A site that mixes acidic side chains and exposed backbone with a few aliphatic groups poses a chemical problem for any binder. Its polar groups are well served by water, so covering them pays only if the lost hydrogen bonds are replaced, while its nonpolar surface has to be matched in shape. The site examined here, a short helical stretch and neighbouring loops on a molybdopterin synthase sulfur carrier subunit from Chloroflexota, is of this kind.

Target sequence: MQVNFSATYRNITGIRSFELDVNDGDTVSDGIQKILKLYPELRVHWMNEAGELHAHLTVILNKADILSLSEGLDTPLKPDDIFDFVPPVGGG

Starting nanobody (VHH): QVQLVESGGGLVQAEGSLRLSCLVSGDGFNTYSIGWYRQAPGKQREFVARILKSGSIDYADSVRGRFTISKDNSKKTLYLQMGSLQPEDTAVYYCRLSSWPSYWGQGTQVTVSS

This is the structural model for those sequences.
């Protein structure tokens, strides 16, 4: 599946996008864990010290925020899916 | 803390059946998706079946129609009824509770002889 990094995450990783290898039955949660294994420099930006994902991390799956999906982080991934990771913007 | 304990594995002849159980201790049994994965020697761990938070059921294509996943909320136990077993189903079967991070059991060996 395709992974896109926007703004700050692009600067941190040094890449705009890459293809993530996903297995049958992988979820959004599995996809995020695989990305963090490939780009461990993202951990401090995506996770707190307890190892939980930051509540303000915006994860987009196929143009939908995962918070709008009924299964959230458990949403199954397909090979033609697209992740977009968007850093928070100021002014909330 | 959550712990998952699989049981019911063993040696079975091809075309046979087994029923796996996964007892979940602690909280979270009804909060997260729960499912089965398997790993054959020299292969990556692969998805088998899961029950989503919504109650919807998802199967890998390789087991659809042969395996049935179910759970008993009062016993906090996940089941996998495996039928029409083939040698290719030989693997260690793992129970997974899909929190962040996920909890995994230690696995139960299933061996299908020809």
């Amino acid at each position: 599946m395709q992974v896109n990094f926007s703004a700050t995450y692009r600067n941190i990783t040094g890449i705009r996008s890459f293809e993530l290898d996903v297995n049958d039955g992988d979820t959004v949660s599995d996809g995020i864990q695989k990305i963090l294994k490939l780009y461990p420099e993202l951990r401090v930006h995506w996770m707190n010290e307890a190892g939980e994902l930051h509540a303000h991390l915006t994860v987009i799956l196929n143009k939908a925020d995962i918070l709008s999906l009924s299964e959230g982080l458990d949403t199954p991934l397909k090979p033609d899916d697209i992740f977009d990771f968007v850093p928070p913007v100021g002014g909330g | 803390q959550v712990q998952l304990v699989e049981s019911g594995g063993g040696l079975v002849q091809a075309e046979g059946s087994l029923r796996l159980s996964c007892l979940v201790s602690g909280d979270g049994f009804n909060t997260y998706s729960i499912g089965w994965y398997r790993q054959a020697p020299g292969k990556q761990r692969e998805f088998v079946a899961r029950i989503l938070k919504s109650g919807s059921i998802d199967y890998a294509d390789s087991v659809r129609g042969r395996f049935t996943i179910s759970k008993d909320n009062s016993k906090k136990t996940l089941y996998l009824q495996m039928g029409s077993l083939q040698p290719e189903d030989t693997a260690v079967y793992y129970c997974r509770l899909s929190s962040w991070p996920s909890y995994w059991g230690q696995g139960t060996q299933v061996t299908v002889s020809s």

All structures and outcomes are computed, not measured: each verdict reflects how a predicted interface is rated, with no assay behind it. Residues are numbered sequentially along each chain, not by an antibody scheme. Each step makes a substitution in the baseline, the best nanobody so far, and is compared with it. The starting design cannot be placed on the target with confidence.

## Step 1: K53R

K53R exchanges one positive side chain for another in CDR2, where the lysine has no assignable contacts. The variant ranks about the same, and lysine stays. The placement remains uncertain, so the result suggests only that the two basic residues are interchangeable in this background.

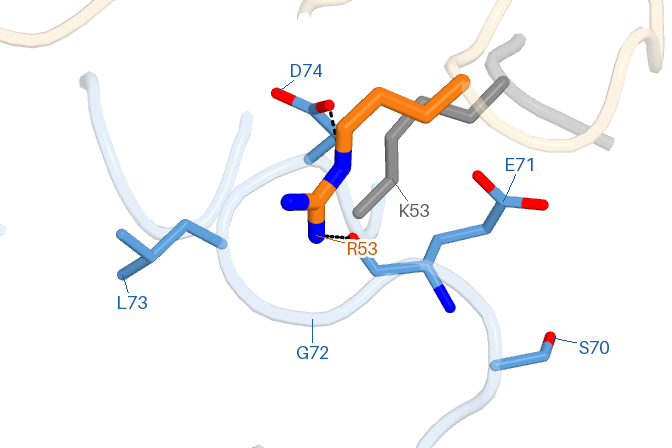
Close-up of K53R with target S70, E71 and D74, showing the old side chain in gray, the new one in orange and target residues in blue. Only one of the repeated predictions is pictured each time, with dashes for its possible hydrogen bonds; the text follows the consensus of the predictions, so the two can differ.

## Step 2: S102Y

S102Y puts a large aromatic ring in place of a small CDR3 serine whose partners are unknown. It ranks worse and is dropped. The complex is still unresolved, and no contact accounts for the decline.

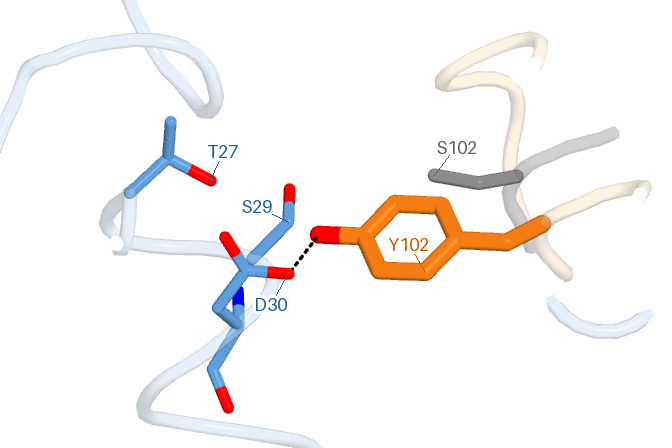
Close-up of S102Y with target T27, S29 and D30.

## Step 3: S54G

S54G removes the side chain of a CDR2 serine, also without defined contacts. The substitution is predicted to weaken binding, so serine is retained. No dependable binding mode appears, but losing a hydroxyl and loosening the backbone are both possible costs.

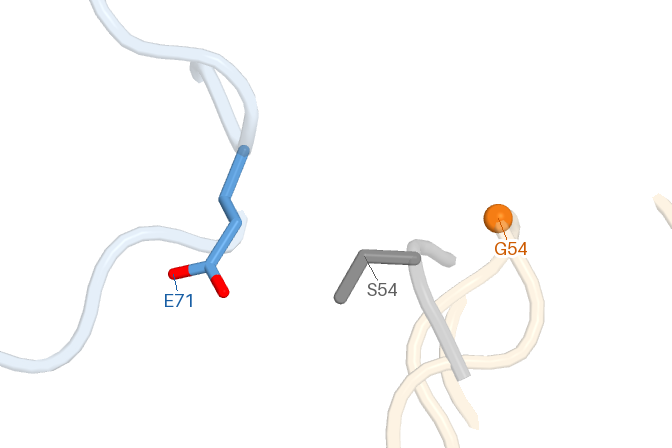
Close-up of S54G with target E71.

## Step 4: D58P

At the end of CDR2, D58P replaces an aspartate of undetermined role with proline. The design ranks below the baseline. Its position on the target stays unclear; proline's restricted backbone and missing amide hydrogen may suit this segment poorly.

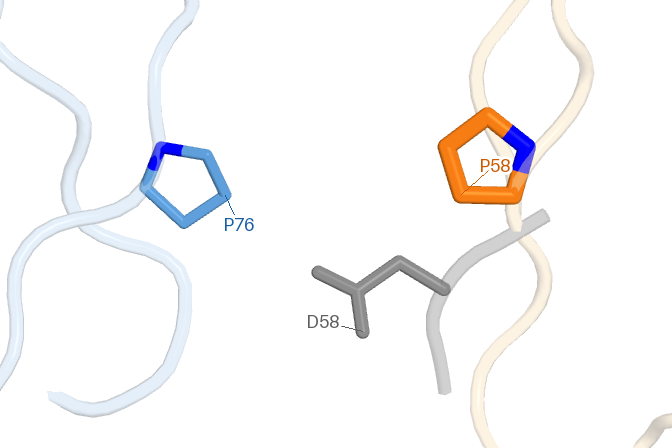
Close-up of D58P with target P76.

## Step 5: D58W

D58W gives the same unplaced aspartate a bulky aromatic replacement. This is expected to hurt, and D58 stays. Again there is no reliable interface to inspect. Since two very different residues both lose ground, the aspartate itself may be useful, although removing a negative charge might seem attractive near an acidic site.

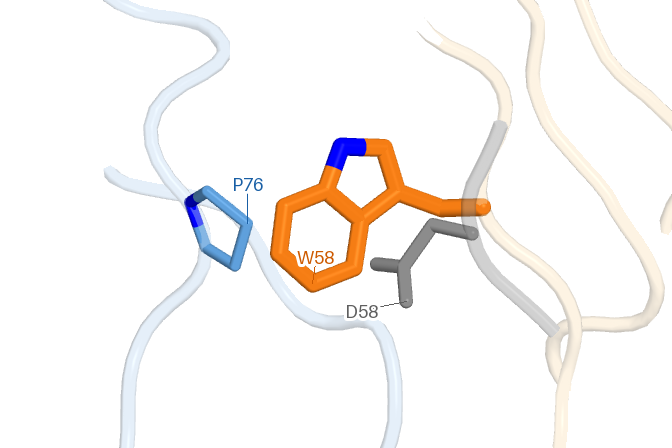
Close-up of D58W with target P76.

## Step 6: S98D

S98D adds a negative charge to CDR3 at a serine with no established partner. The baseline ranks better and is kept. Repulsion from the target's carboxylates is a plausible cause, but the variant has no trustworthy placement against which to check it.

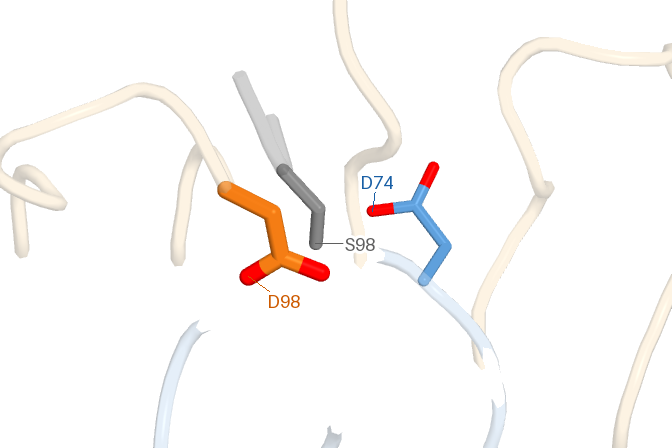
Close-up of S98D with target D74.

## Step 7: L52Q

L52Q turns a hydrophobic CDR2 leucine, whose contacts are undefined, into a polar residue of similar size. The ranking is essentially unchanged, and the substitution is not adopted. Offering an amide here does not settle how the two proteins meet.

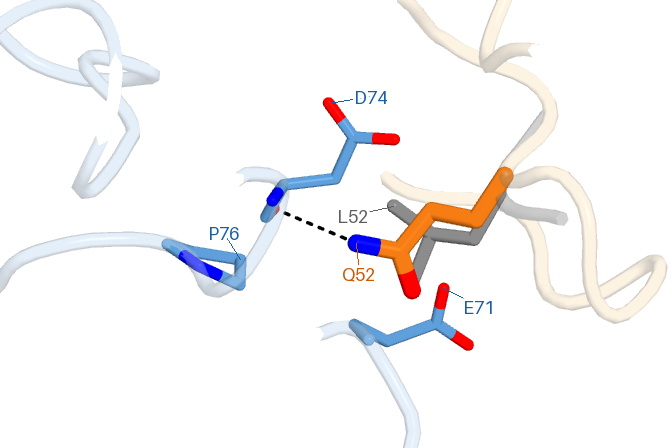
Close-up of L52Q with target E71, D74 and P76.

## Step 8: S102A

S102A trims the hydroxyl from the CDR3 serine, still without known partners. Predicted binding weakens, and serine remains. No interface is resolved. With both a larger and a smaller replacement ranking worse, the serine may support the loop's own shape.

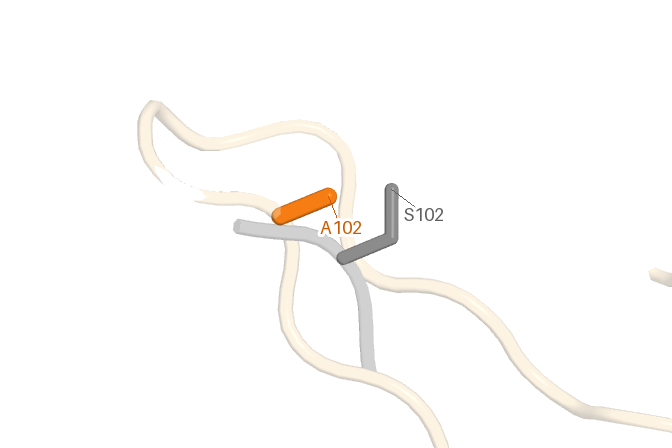
Close-up of S102A, with no target residue near enough to draw.

## Step 9: K53N

K53N makes the CDR2 lysine, for which no contacts can yet be given, shorter and neutral. It ranks worse and is set aside. The pose is again uncertain. Because arginine is tolerated and asparagine is not, length or positive charge probably matters here.

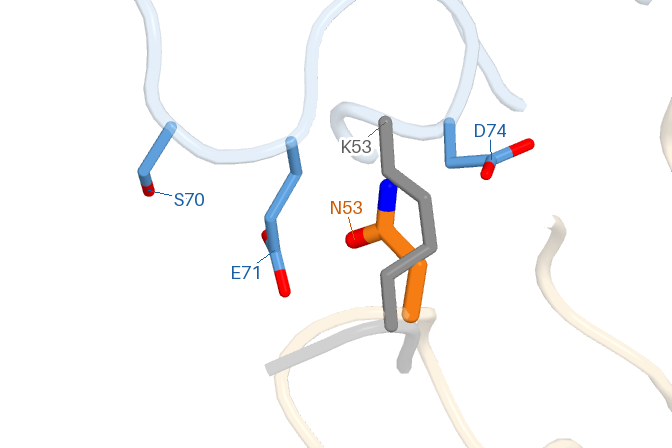
Close-up of K53N with target S70, E71 and D74.

## Step 10: L52Y

L52Y introduces a phenol ring at the CDR2 leucine, which has no defined partner. The substitution is predicted to strengthen binding and enters the baseline. The nanobody now has a credible placement, with Y52 lying against target E71 and D74. A broad ring with a polar tip can cover the carbon portions of acidic side chains while remaining compatible with water. That may help one arrangement prevail, where leucine and glutamine leave the choice open.

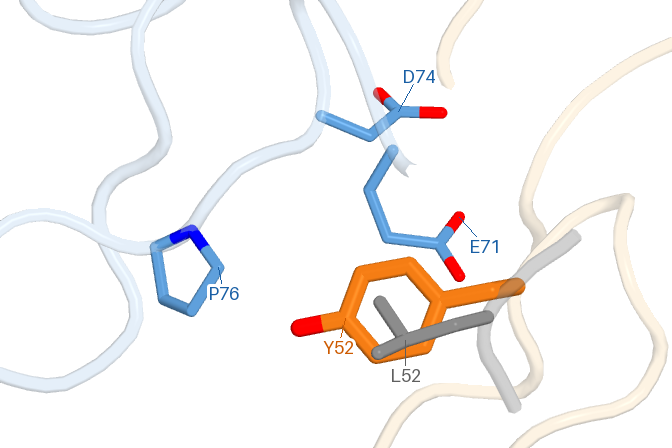
Close-up of L52Y with target E71, D74 and P76.

## Step 11: W100L

W100L replaces a CDR3 tryptophan with a smaller aliphatic residue. The tryptophan rests against target S29, I32, Q33, L36, M47 and L53 and hydrogen-bonds to the backbone of target G51. The variant ranks far worse and is discarded. Confidence in the whole placement is lost. Leucine keeps the hydrophobic character but can neither cover the same area nor donate a side-chain hydrogen bond, and either deficit could be responsible.

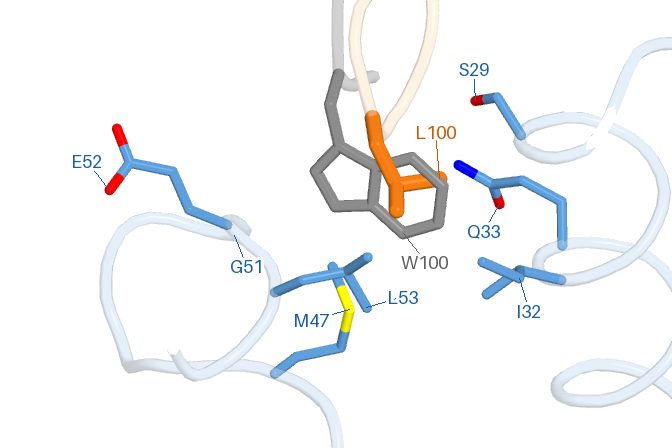
Close-up of W100L with target S29, I32, Q33, M47, G51 and L53.

## Step 12: Y32H

In CDR1, Y32H swaps a tyrosine that makes no lasting contact with the target for a smaller ring. The design ranks better, and H32 is carried forward. The histidine has no persistent partner on the target either, so contacts do not explain the gain. An indirect effect on loop conformation is possible.

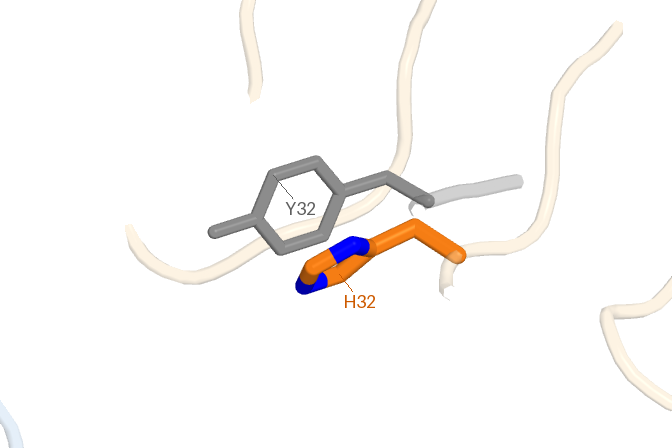
Close-up of Y32H, with no target residue close enough to be shown.

## Step 13: S54H

S54H places an imidazole at the CDR2 serine, which now hydrogen-bonds to target E71. The change is expected to hurt, so S54 stays. Histidine bonds to the backbone of target S70 instead, evidently an unequal trade. Together with the glycine result, this suggests that a short hydroxyl side chain has the appropriate reach for the glutamate.

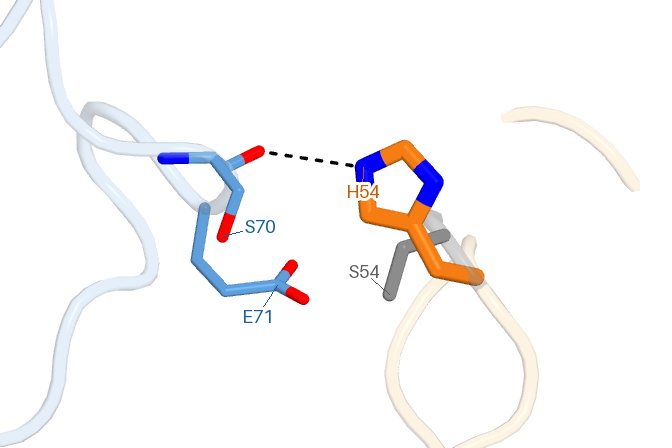
Close-up of S54H with target S70 and E71.

## Step 14: W100H

W100H substitutes a smaller, more polar ring for the CDR3 tryptophan, which retains its earlier contacts and also lies against target E52. Predicted binding weakens sharply, and tryptophan is kept. The nanobody once more has no reliable position. Histidine offers a ring and a possible donor but little hydrophobic surface, whereas leucine offers only the hydrophobicity. The site appears to need the size and combined properties of the indole.

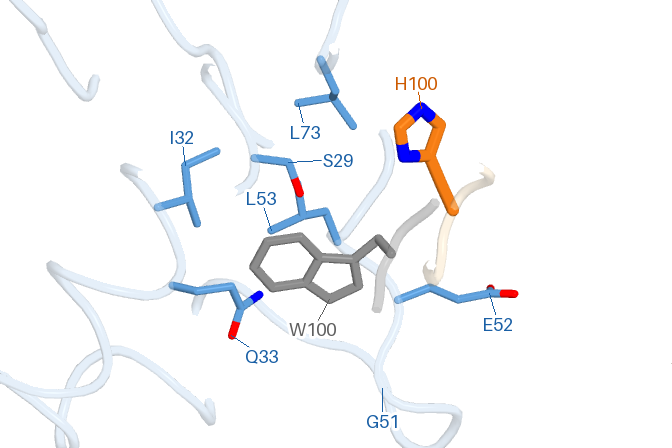
Close-up of W100H with target S29, I32, Q33, G51, E52 and L53.

## Step 15: S99G

S99G removes the side chain immediately before the binder's W100, from a serine that only grazes target S29. This is expected to help, and G99 joins the baseline. Glycine makes the same marginal contact, so no new interaction explains the improvement. Its wider range of backbone angles may let CDR3 seat the tryptophan with less strain.

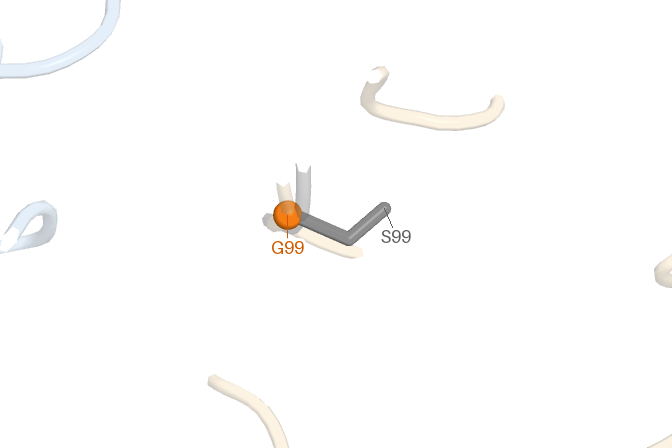
Close-up of S99G, with no target residue within drawing range.

## Step 16: S98G

S98G removes the adjacent CDR3 side chain, which hydrogen-bonds to target D74. The variant ranks better and becomes the baseline. G98 only brushes D74, but hydrogen bonds appear elsewhere: binder K53 to the backbone of target S70, the binder S54 backbone to target E71, and the binder G99 backbone to target S29. Giving up a local bond seems to let both CDR2 and CDR3 settle more favorably. A cramped position beside a carboxylate would also fit the poor showing of aspartate in step 6.

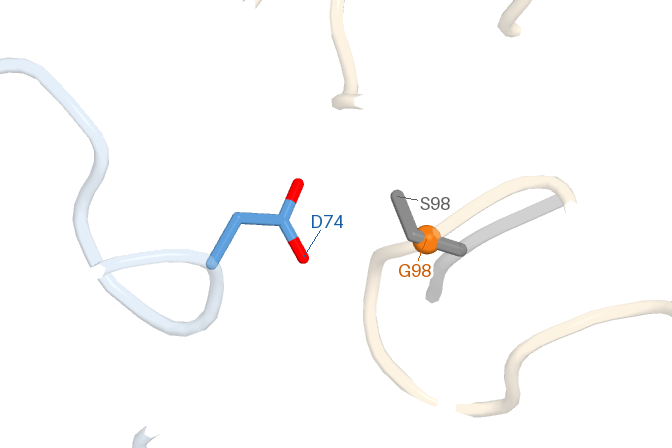
Close-up of S98G with target D74.

## Step 17: R50K

R50K preserves the positive charge of a CDR2 arginine that hydrogen-bonds to the backbone of target G25. The design ranks far below the baseline, which keeps R50. Lysine loses that bond and makes only glancing contact with target G25, T27 and D74. Charge alone therefore seems insufficient; the reach and planar donor geometry of the guanidinium group are probably what this backbone carbonyl needs.

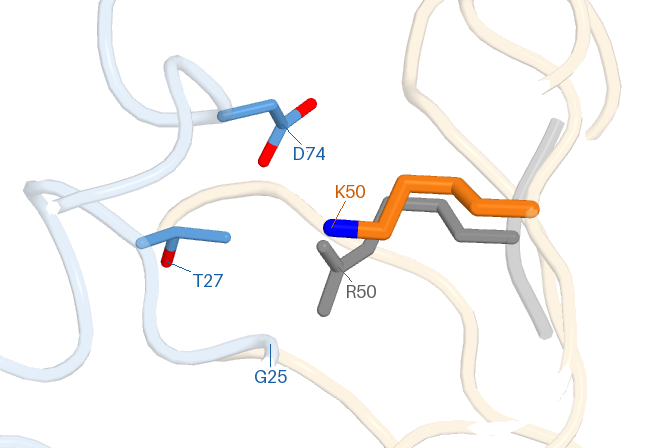
Close-up of R50K with target G25, T27 and D74.

## Step 18: Y52L

Y52L restores the original CDR2 leucine in place of a tyrosine that now lies against target E71 and P76. The ranking hardly moves, and Y52 is retained. Leucine covers the same target residues. Binder R50 gains packing against target G25 and P76, while binder S33 loses a hydrogen bond to target D74 and binder K53 no longer packs against target E71. These shifts may roughly cancel. The advantage of tyrosine thus appears to depend on background: it helps when the placement is unsettled and matters little once the other substitutions are present.

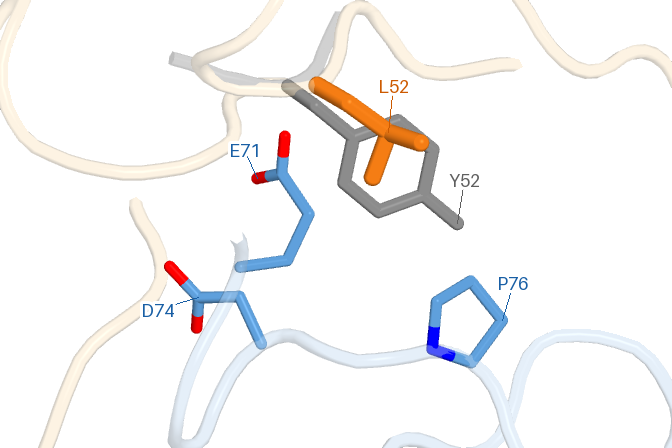
Close-up of Y52L with target E71, D74 and P76.

## The resulting design

The best design is the baseline from step 16, Y32H/L52Y/S98G/S99G. It ranks far better than the starting nanobody, and its interface is predicted with confidence.

Final sequence: QVQLVESGGGLVQAEGSLRLSCLVSGDGFNTHSIGWYRQAPGKQREFVARIYKSGSIDYADSVRGRFTISKDNSKKTLYLQMGSLQPEDTAVYYCRLGGWPSYWGQGTQVTVSS

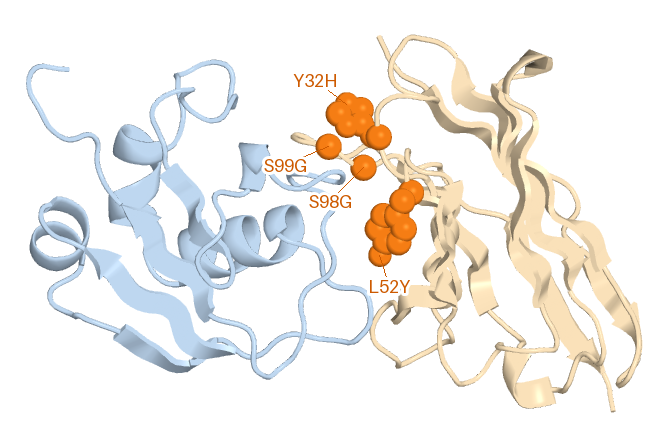
The whole final complex, with the target in pale blue, the binder in pale orange and side chains that differ from the start as orange spheres.

## What the predictions favor

The predictions favor a large aromatic anchor supported by well-positioned hydrogen bonds. Binder W100 supplies the anchor, covering a patch that includes target I32, L36, M47 and L53 while bonding to the backbone of target G51. Binder R50 secures the backbone of target G25. Replacing either residue, even with a chemically related one, brings the largest predicted losses.

Around target E71, the preferred CDR2 has a small hydroxyl at position 54 and a long basic residue at 53, where lysine also reaches the target S70 backbone. Position 52 packs against target E71 and P76; tyrosine is favored early, but leucine serves about as well in the improved design. In CDR3, glycines are preferred at 98 and 99, with the G99 backbone bonding to target S29 and D74. Histidine is favored over tyrosine at binder position 32 for reasons the contacts leave open.

Other binder residues contribute to the modelled interface but are untested: S33 hydrogen-bonds to target D74, R96 forms a salt bridge with target D30, and framework F47 lies against target D24 and G25.

The changes to avoid in the binder are a smaller residue at 100, lysine at 50, and glycine or histidine at 54. Asparagine at 53, aspartate at 98 and the replacements tried for D58 and S102 are also disfavored, though that evidence comes only from designs whose placement is uncertain.